The target is chorismate mutase from Acidobacteriota.

Target sequence: MSLADWRRRIDEIDRKLVELLNERSKCALEIGKLKQQANLPLYQPDREREVLENAEHNNGGPLTDAAIRRLFERIIDEARSAERIAMHKDSDGKADAKGGSSDS

Starting binder sequence: MTEEEIREELREIAKGDEEEQRREARKLLEKNYPVYRRMAEEGETVSKMMYYFLKQTGGVVSEDVMLIVEEVFRNFAWEIKDEVEAER

Computed backbone of the complex, before any changes:
């Protein structure tokens, strides 16, 4: 395989990764809405630990477990940031929020 | 720093414009660098570091200000995680 062939394979994988990351984020946003309805906190450390442990457990290489953990930690952080921003925009749009009390 | 000291500084930070808020928020976080550095050395996630910080803020400033402070915190915490990783 040529250098160009390998780069095309990576480009295709990257498109799939972007699609999966956004699908994951859509799920996280829906879970966030359910957490708000149930008055649950945005940050759930036991669930975060479980997600990271599952990712490491499923890792077959060549990335190290540490690399997988760090990547998934960043994925979780970005999804939670998007969720936090979405919560803020919903609060602004409703205008009946008590002094912006979307804080946990 | 104590929770009350953090809250007092956040109230002062909220008085500035956005650029000043970012700069002053960074200074506030750096005062507690050893705490966050230790958490990172112990393998704690940035999310857990953020949770620890947010428990101390007490809702004393607007959501607009907190979004800025949280963004600054995320950048600060990831810099620490990268430092710890590079030393391992």
């Amino acid at each position: 395989m040529s250098l160009a062939d390998w780069r095309r394979r990576i480009d295709e994988i990257d498109r799939k990764l972007v699609e999966l990351l956004n699908e994951r984020s859509k799920c996280a946003l829906e879970i966030g809405k359910l957490k708000q309805q149930a008055n649950l906190p945005l940050y759930q450390p036991d669930r975060e630990r479980e997600v990271l442990e599952n990712a490491e457990h499923n890792n077959g290489g060549p990335l190290t477990d540490a690399a997988i953990r760090r990547l998934f930690e960043r994925i979780i952080d970005e999804a939670r940031s998007a969720e936090r921003i979405a919560m803020h925009k919903d609060s602004d749009g409703k205008a009946d929020a008590k002094g912006g009390s979307s804080d946990s | 720093m104590t929770e009350e000291e953090i809250r007092e500084e956040l109230r002062e930070i909220a008085k500035g414009d956005e650029e000043e808020q970012r700069r002053e928020a960074r200074k506030l976080l750096e005062k507690n660098y050893p705490v966050y550095r230790r958490m990172a050395e112990e393998g704690e996630t940035v999310s857990k570091m953020m949770y620890y910080f947010l428990k101390q803020t007490g809702g004393v400033v607007s959501e607009d200000v907190m979004l800025i402070v949280e963004e600054v915190f995320r950048n600060f915490a990831w810099e620490i995680k990268d430092e710890v990783e590079a030393e391992r």

Binding has not been measured, and every structure and effect described here is a computational prediction.

The first mutant carries E63D, in the binder's fourth helix, and its predicted effect is positive. Glu63 forms a salt bridge with target Arg84 and rests against target His88. Asp63 keeps both interactions and adds a hydrogen bond to His88, while the neighbouring binder Asp64 also comes to lie against that ring. The shorter side chain seems to place the same negative charge where both target residues can use it. This mutant becomes the template, the design on which further substitutions are made and against which they are judged.

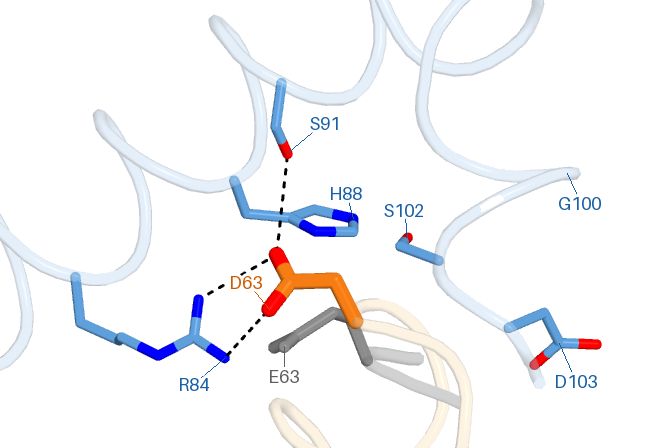
E63D near target Arg84, His88 and Ser91, with the old side chain in gray, the new one in orange and target residues in blue. Dashes in these pictures mark polar contacts in a single prediction; a bond that most other predictions lack is treated as absent in the text.

R74L, further along the fourth helix, has a negative predicted effect. The binder's Arg74 makes salt bridges with target Asp77 and Glu78 and a hydrogen bond with target Ser81, whereas leucine only grazes Asp77 and Ser81. A short hydrocarbon side chain offers this acidic patch neither charge nor hydrogen bonding, which probably accounts for the loss. The template keeps arginine.

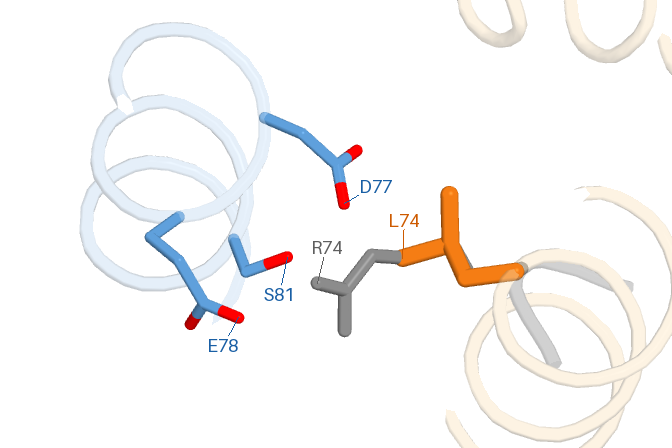
R74L beside target Asp77, Glu78 and Ser81.

For D63H, the predicted effect is strongly negative. The mutant cannot be placed reliably on the target, so there are no new contacts to compare with those Asp63 makes to target Arg84 and His88. Trading a small anion for a larger, mostly neutral ring would be expected to remove the salt bridge, but that is an inference from chemistry alone. Asp63 stays.

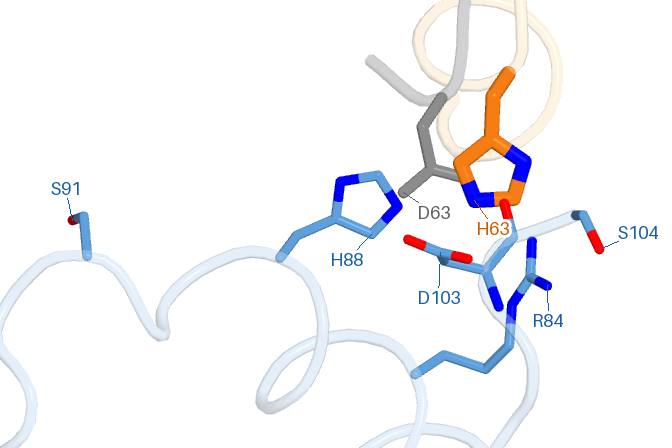
D63H with target Arg84, His88 and Ser91.

S47M changes the binder's third helix, with a large positive predicted effect. Ser47 hydrogen bonds to target Glu48 and Arg80. Methionine gives up those bonds but packs against both residues, and it also reaches target Tyr43 and Gln44, in a loop, and the adjacent Pro45. Binder Glu70 gains contact with Tyr43 as well. A long, flexible, nonpolar side chain can fit against rings and the carbon stems of charged residues, and filling this space appears to be worth more than serine's polar bonds. Met47 joins Asp63 in the template.

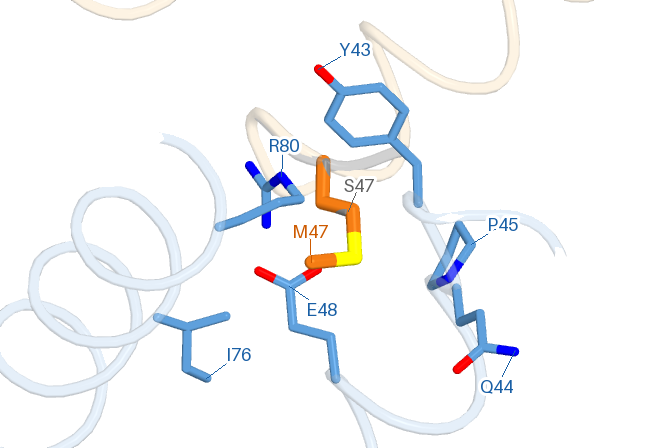
S47M among target Tyr43, Gln44, Pro45, Glu48, Ile76 and Arg80.

The predicted effect of R74M is strongly negative. Methionine lies against target Asp77, but arginine's salt bridges to target Asp77 and Glu78 and its hydrogen bond to Ser81 are gone. The third helix also sits differently: binder Val46 and Met47 gain contact with Asp77, binder Tyr51 meets target Tyr43, and Met47 leaves target Gln44, Pro45 and Glu48. Together with the leucine mutant, this suggests that nonpolar contact cannot replace charge and hydrogen bonding here. The substitution is dropped.

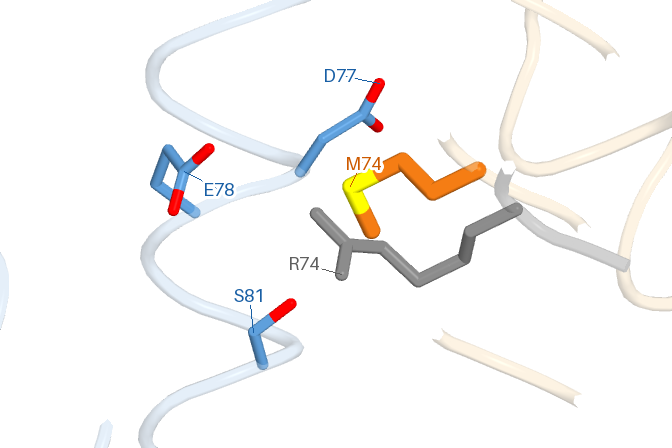
R74M next to target Asp77, Glu78 and Ser81.

K81N, toward the end of the fourth helix, gives a negative predicted effect. Lys81 forms a salt bridge with target Glu73, while Asn81 makes only glancing contact with that residue and target Arg70. Asparagine is polar, but it likely lacks both the reach and the charge that this pairing needs. Lysine is retained.

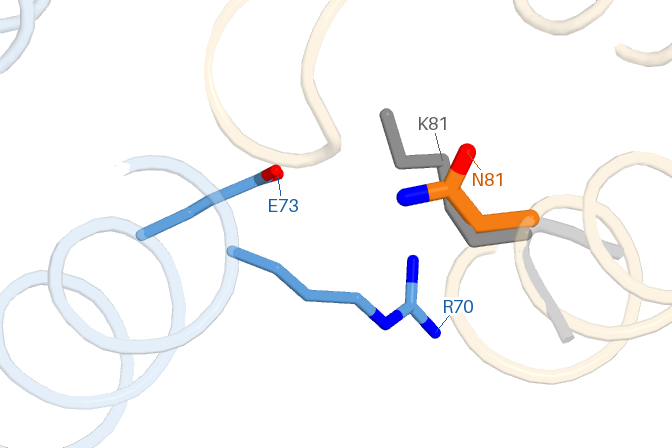
K81N with target Arg70 and Glu73.

With G43D, in the binder loop before the third helix, the predicted effect is negative by a wide margin. Gly43 only brushes target Arg69, and the mutant has no dependable bound arrangement, so contacts do not explain the result. Glycine allows backbone angles that other residues adopt poorly, and the loop may rely on that freedom. The template is unchanged.

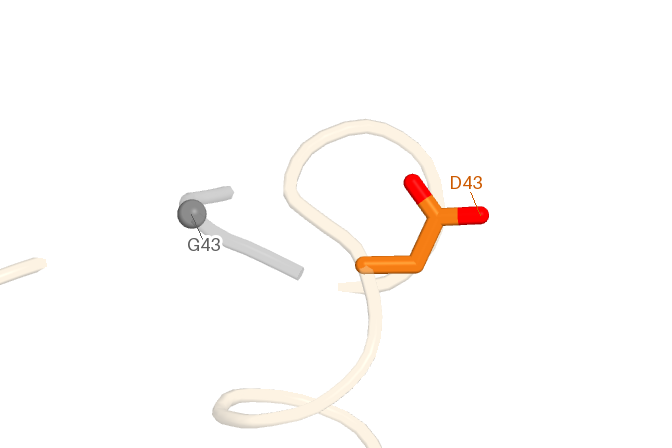
G43D laid onto the template's pose, with no target residue close enough to be drawn.

In the same loop, T45S is negative in its predicted effect. Thr45 hydrogen bonds to target Glu48 and sits against both Glu48 and target Glu73. Serine preserves the hydrogen bond and the Glu73 contact but loses the packing against Glu48. The two side chains differ by only a methyl group, which may fill a small gap or help orient the hydroxyl. Thr45 remains.

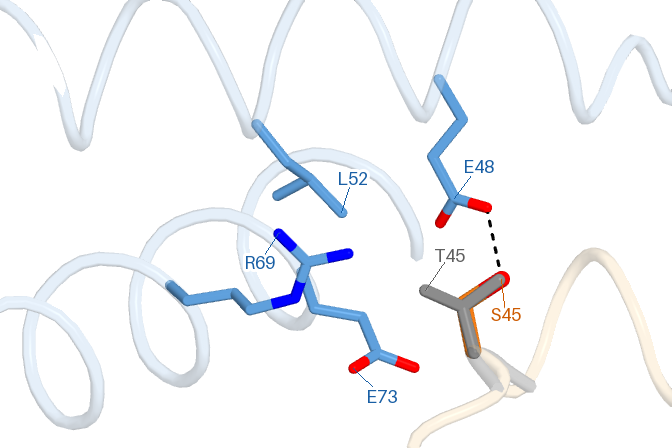
T45S near target Glu48, Leu52, Arg69 and Glu73.

A negative predicted effect follows from E85Y, near the binder's C terminus. Glu85 lies along target Arg70 and forms a salt bridge with it, and tyrosine keeps only the packing. At a distance, binder Met47 loses target Gln44 and Pro45, and binder Lys48 also loses Pro45. An aromatic ring can sit well against arginine, but here it apparently does not make up for the charge pair and the disturbed packing. The template keeps Glu85.

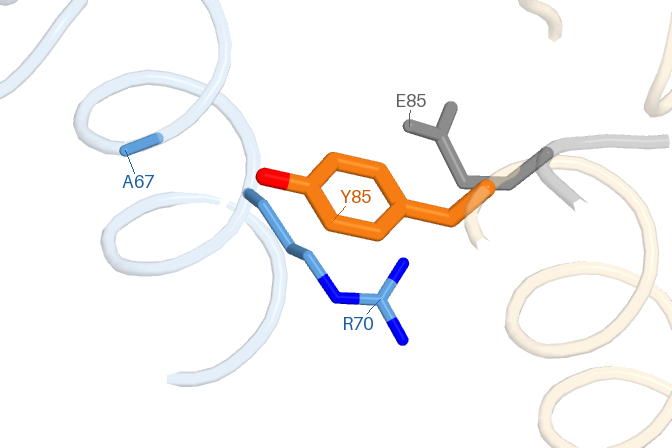
E85Y beside target Ala67 and Arg70.

The D64Y mutant, altered early in the fourth helix, shows a negative predicted effect. Asp64 touches target His88 and hydrogen bonds to it, although it also lies near the like charge of target Asp92. Tyrosine removes that possible repulsion and still touches His88, but it makes no hydrogen bond. The bond may matter more than the relief of repulsion, or the ring may simply be an awkward fit. Asp64 is kept.

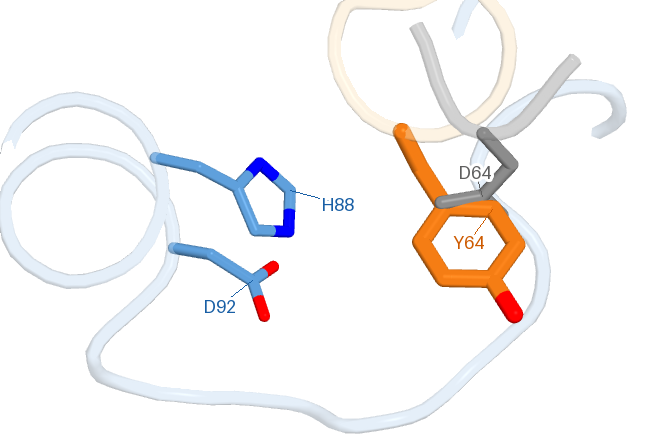
D64Y with target His88 and Asp92.

Y51D, in the third helix, produces a large negative predicted effect. Both Tyr51 and Asp51 contact target Pro45, but in the mutant, binder Glu70 no longer packs against target Tyr43. A plausible further cost is that a carboxylate pressed against a nonpolar proline ring must shed water without gaining a polar partner. The substitution is not carried forward.

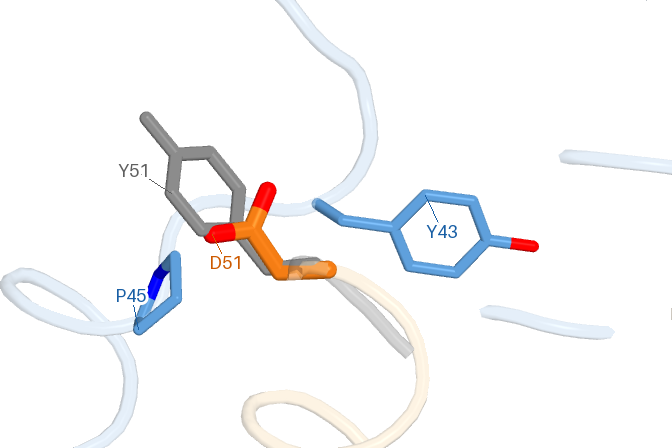
Y51D next to target Tyr43 and Pro45.

At the neighbouring position, the predicted effect of M50V is strongly negative. Met50 rests against target Tyr43, whereas valine has no consistent contact with the target. Binder Tyr51 picks up contact with Tyr43, but binder Met47 loses target Gln44 and Pro45, and binder Lys48 loses Pro45. Valine is probably too short to span the gap, and the packing around it seems to rearrange in response. Met50 stays in the template.

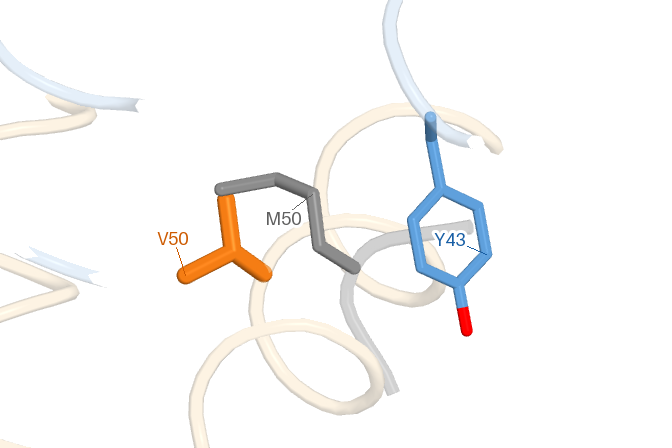
M50V beside target Tyr43.

Y51V has a positive predicted effect. Valine lies against target Pro45 just as tyrosine does, and no contacts are gained or lost elsewhere, so the contacts alone do not explain the gain. Read alongside Y51D, it suggests that a compact nonpolar side chain suits the proline surface, and that being smaller than tyrosine is not enough. Val51 enters the template with Met47 and Asp63.

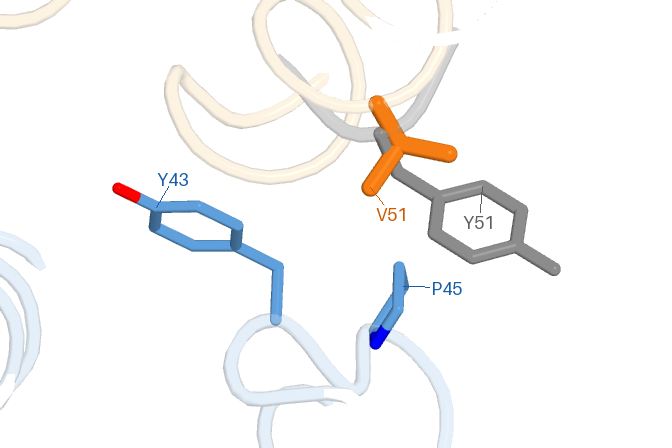
Y51V with target Tyr43 and Pro45.

For D64E, the predicted effect is about neutral. Glu64 only skims target His88, giving up aspartate's hydrogen bond and packing, but its charge is no longer close to target Asp92. The loss and the relief may cancel. Since tyrosine also loses the hydrogen bond and fares worse, that bond alone is unlikely to explain the preferences at this position, and an acidic or less bulky side chain may be what counts. The template retains Asp64.

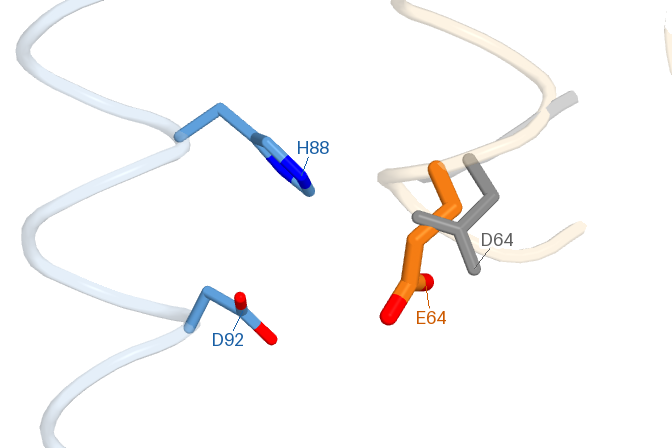
D64E near target His88 and Asp92.

M47F brings a strongly negative predicted effect. Phenylalanine keeps methionine's contacts with target Tyr43, Glu48 and Arg80 but misses Gln44 and Pro45. Its neighbours on the binder suffer too, as Met50 parts from Tyr43 and Val51 from Pro45. Nonpolar bulk is evidently not sufficient: a rigid ring may hold the helix away from a surface that a flexible chain can follow. Met47 is kept.

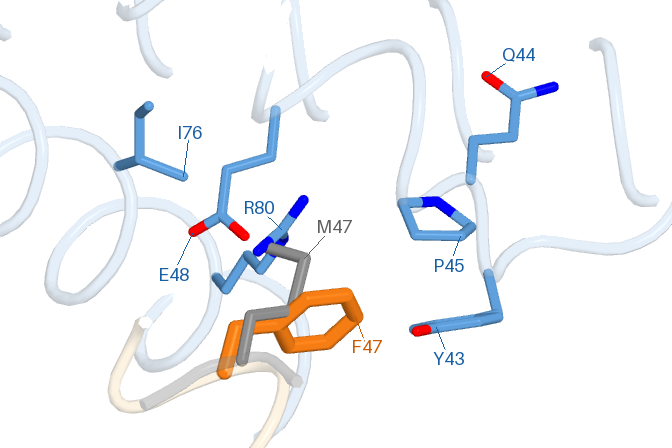
M47F among target Tyr43, Gln44, Pro45, Glu48, Ile76 and Arg80.

The predicted effect of D63N is large and negative. Asparagine still touches target His88 but loses both the hydrogen bond to it and the salt bridge with target Arg84. Elsewhere, binder Met47 loses target Gln44 and Pro45, binder Lys48 loses Pro45, binder Val51 gains target Tyr43, and the binder's Arg74 comes near the like charge of the target's own Arg74. Because asparagine is almost the same size as aspartate, this mutant points to the carboxylate itself as the important feature. Asp63 remains.

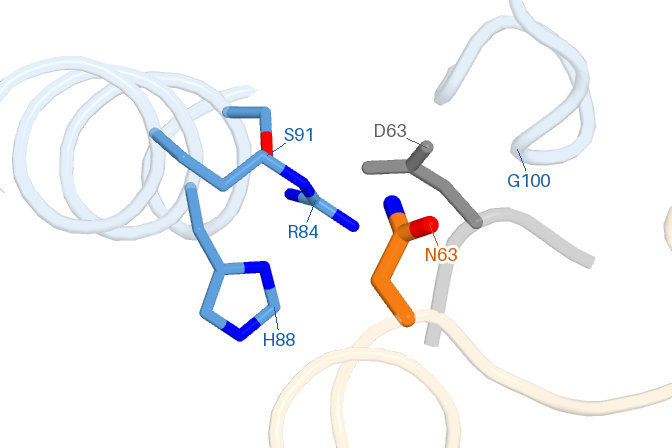
D63N beside target Arg84, His88 and Ser91.

With D63G, the predicted effect is strongly negative. Without a side chain, the position loses its salt bridge to target Arg84 and keeps only a faint contact with target His88. Binder Val51 again meets target Tyr43, while binder Met47 separates from target Gln44, Pro45 and Glu48. Glycine may also destabilize the helix, but the simplest reading of all the variants here is that a short acidic side chain helps hold the whole binder in register. The substitution is set aside.

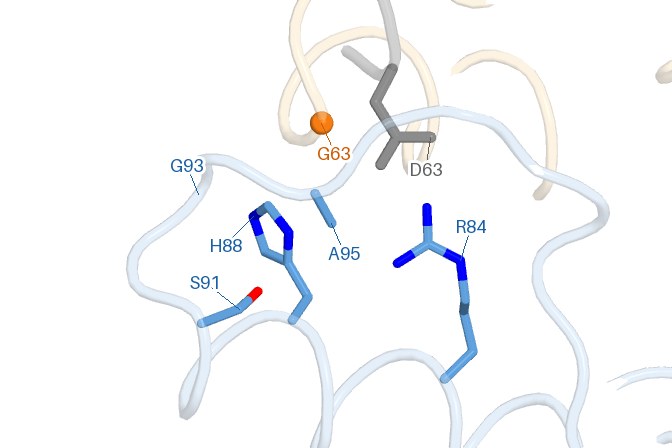
D63G near target Arg84, His88 and Ser91.

M50L, in the third helix, has a large negative predicted effect. No trustworthy placement on the target emerges, so it is unclear what becomes of the contact that Met50 makes with target Tyr43. Leucine is nonpolar and similar in volume, but, like valine, it is branched and shorter than methionine. Both results suggest a need for a long, unbranched side chain, and the template keeps Met50.

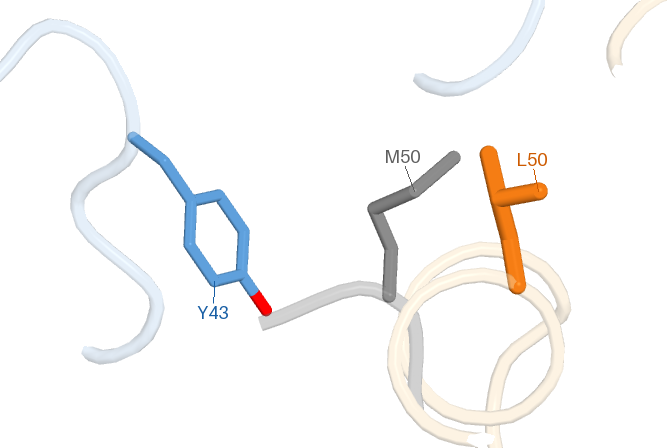
M50L with target Tyr43.

The best design overall is the template carrying S47M, Y51V and E63D. Relative to the starting binder, their combined predicted effect is strongly positive, and the interface is modelled with confidence.

Final binder sequence: MTEEEIREELREIAKGDEEEQRREARKLLEKNYPVYRRMAEEGETVMKMMVYFLKQTGGVVSDDVMLIVEEVFRNFAWEIKDEVEAER

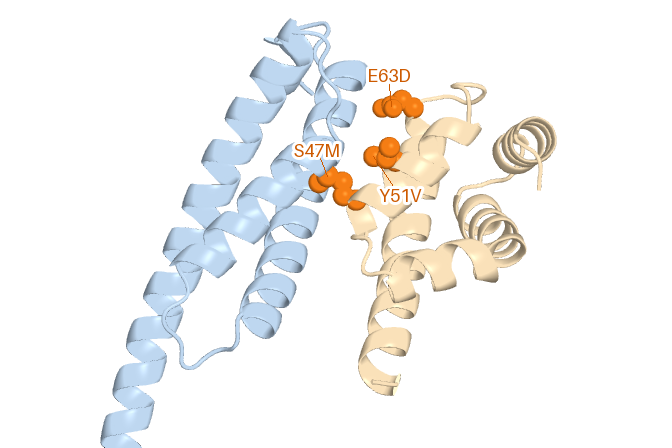
The whole final complex, with the target in pale blue, the binder in pale orange and the side chains that differ from the start as orange spheres.

The predictions favor a binder that combines closely fitted nonpolar packing around target Tyr43 and Pro45 with complementary charges along the target's helical surface from Arg70 to His88. On the binder's third helix, that means flexible methionines at positions 47 and 50 and a compact nonpolar residue such as valine at 51. Shape appears to matter as much as hydrophobicity, since phenylalanine at 47 and branched side chains at 50 are strongly disfavored, as are the polar serine at 47 and aspartate at 51. In the preceding binder loop, Gly43 and Thr45 are each preferred to the one alternative tried.

On the binder's fourth helix, the predictions favor Asp63 facing target Arg84 and His88, Arg74 facing target Asp77, Glu78 and Ser81, Lys81 facing target Glu73, and Glu85 facing target Arg70. Every uncharged replacement tried at these positions has a negative predicted effect, even when it still touches the target, so trading these salt bridges for packing is best avoided. Binder position 64 accepts either acidic residue but does less well with tyrosine. Binder Val46, Lys48, Leu54, Leu67, Glu70 and Trp78 also contact the target in the final model, but none has been substituted, so their preferences remain untested.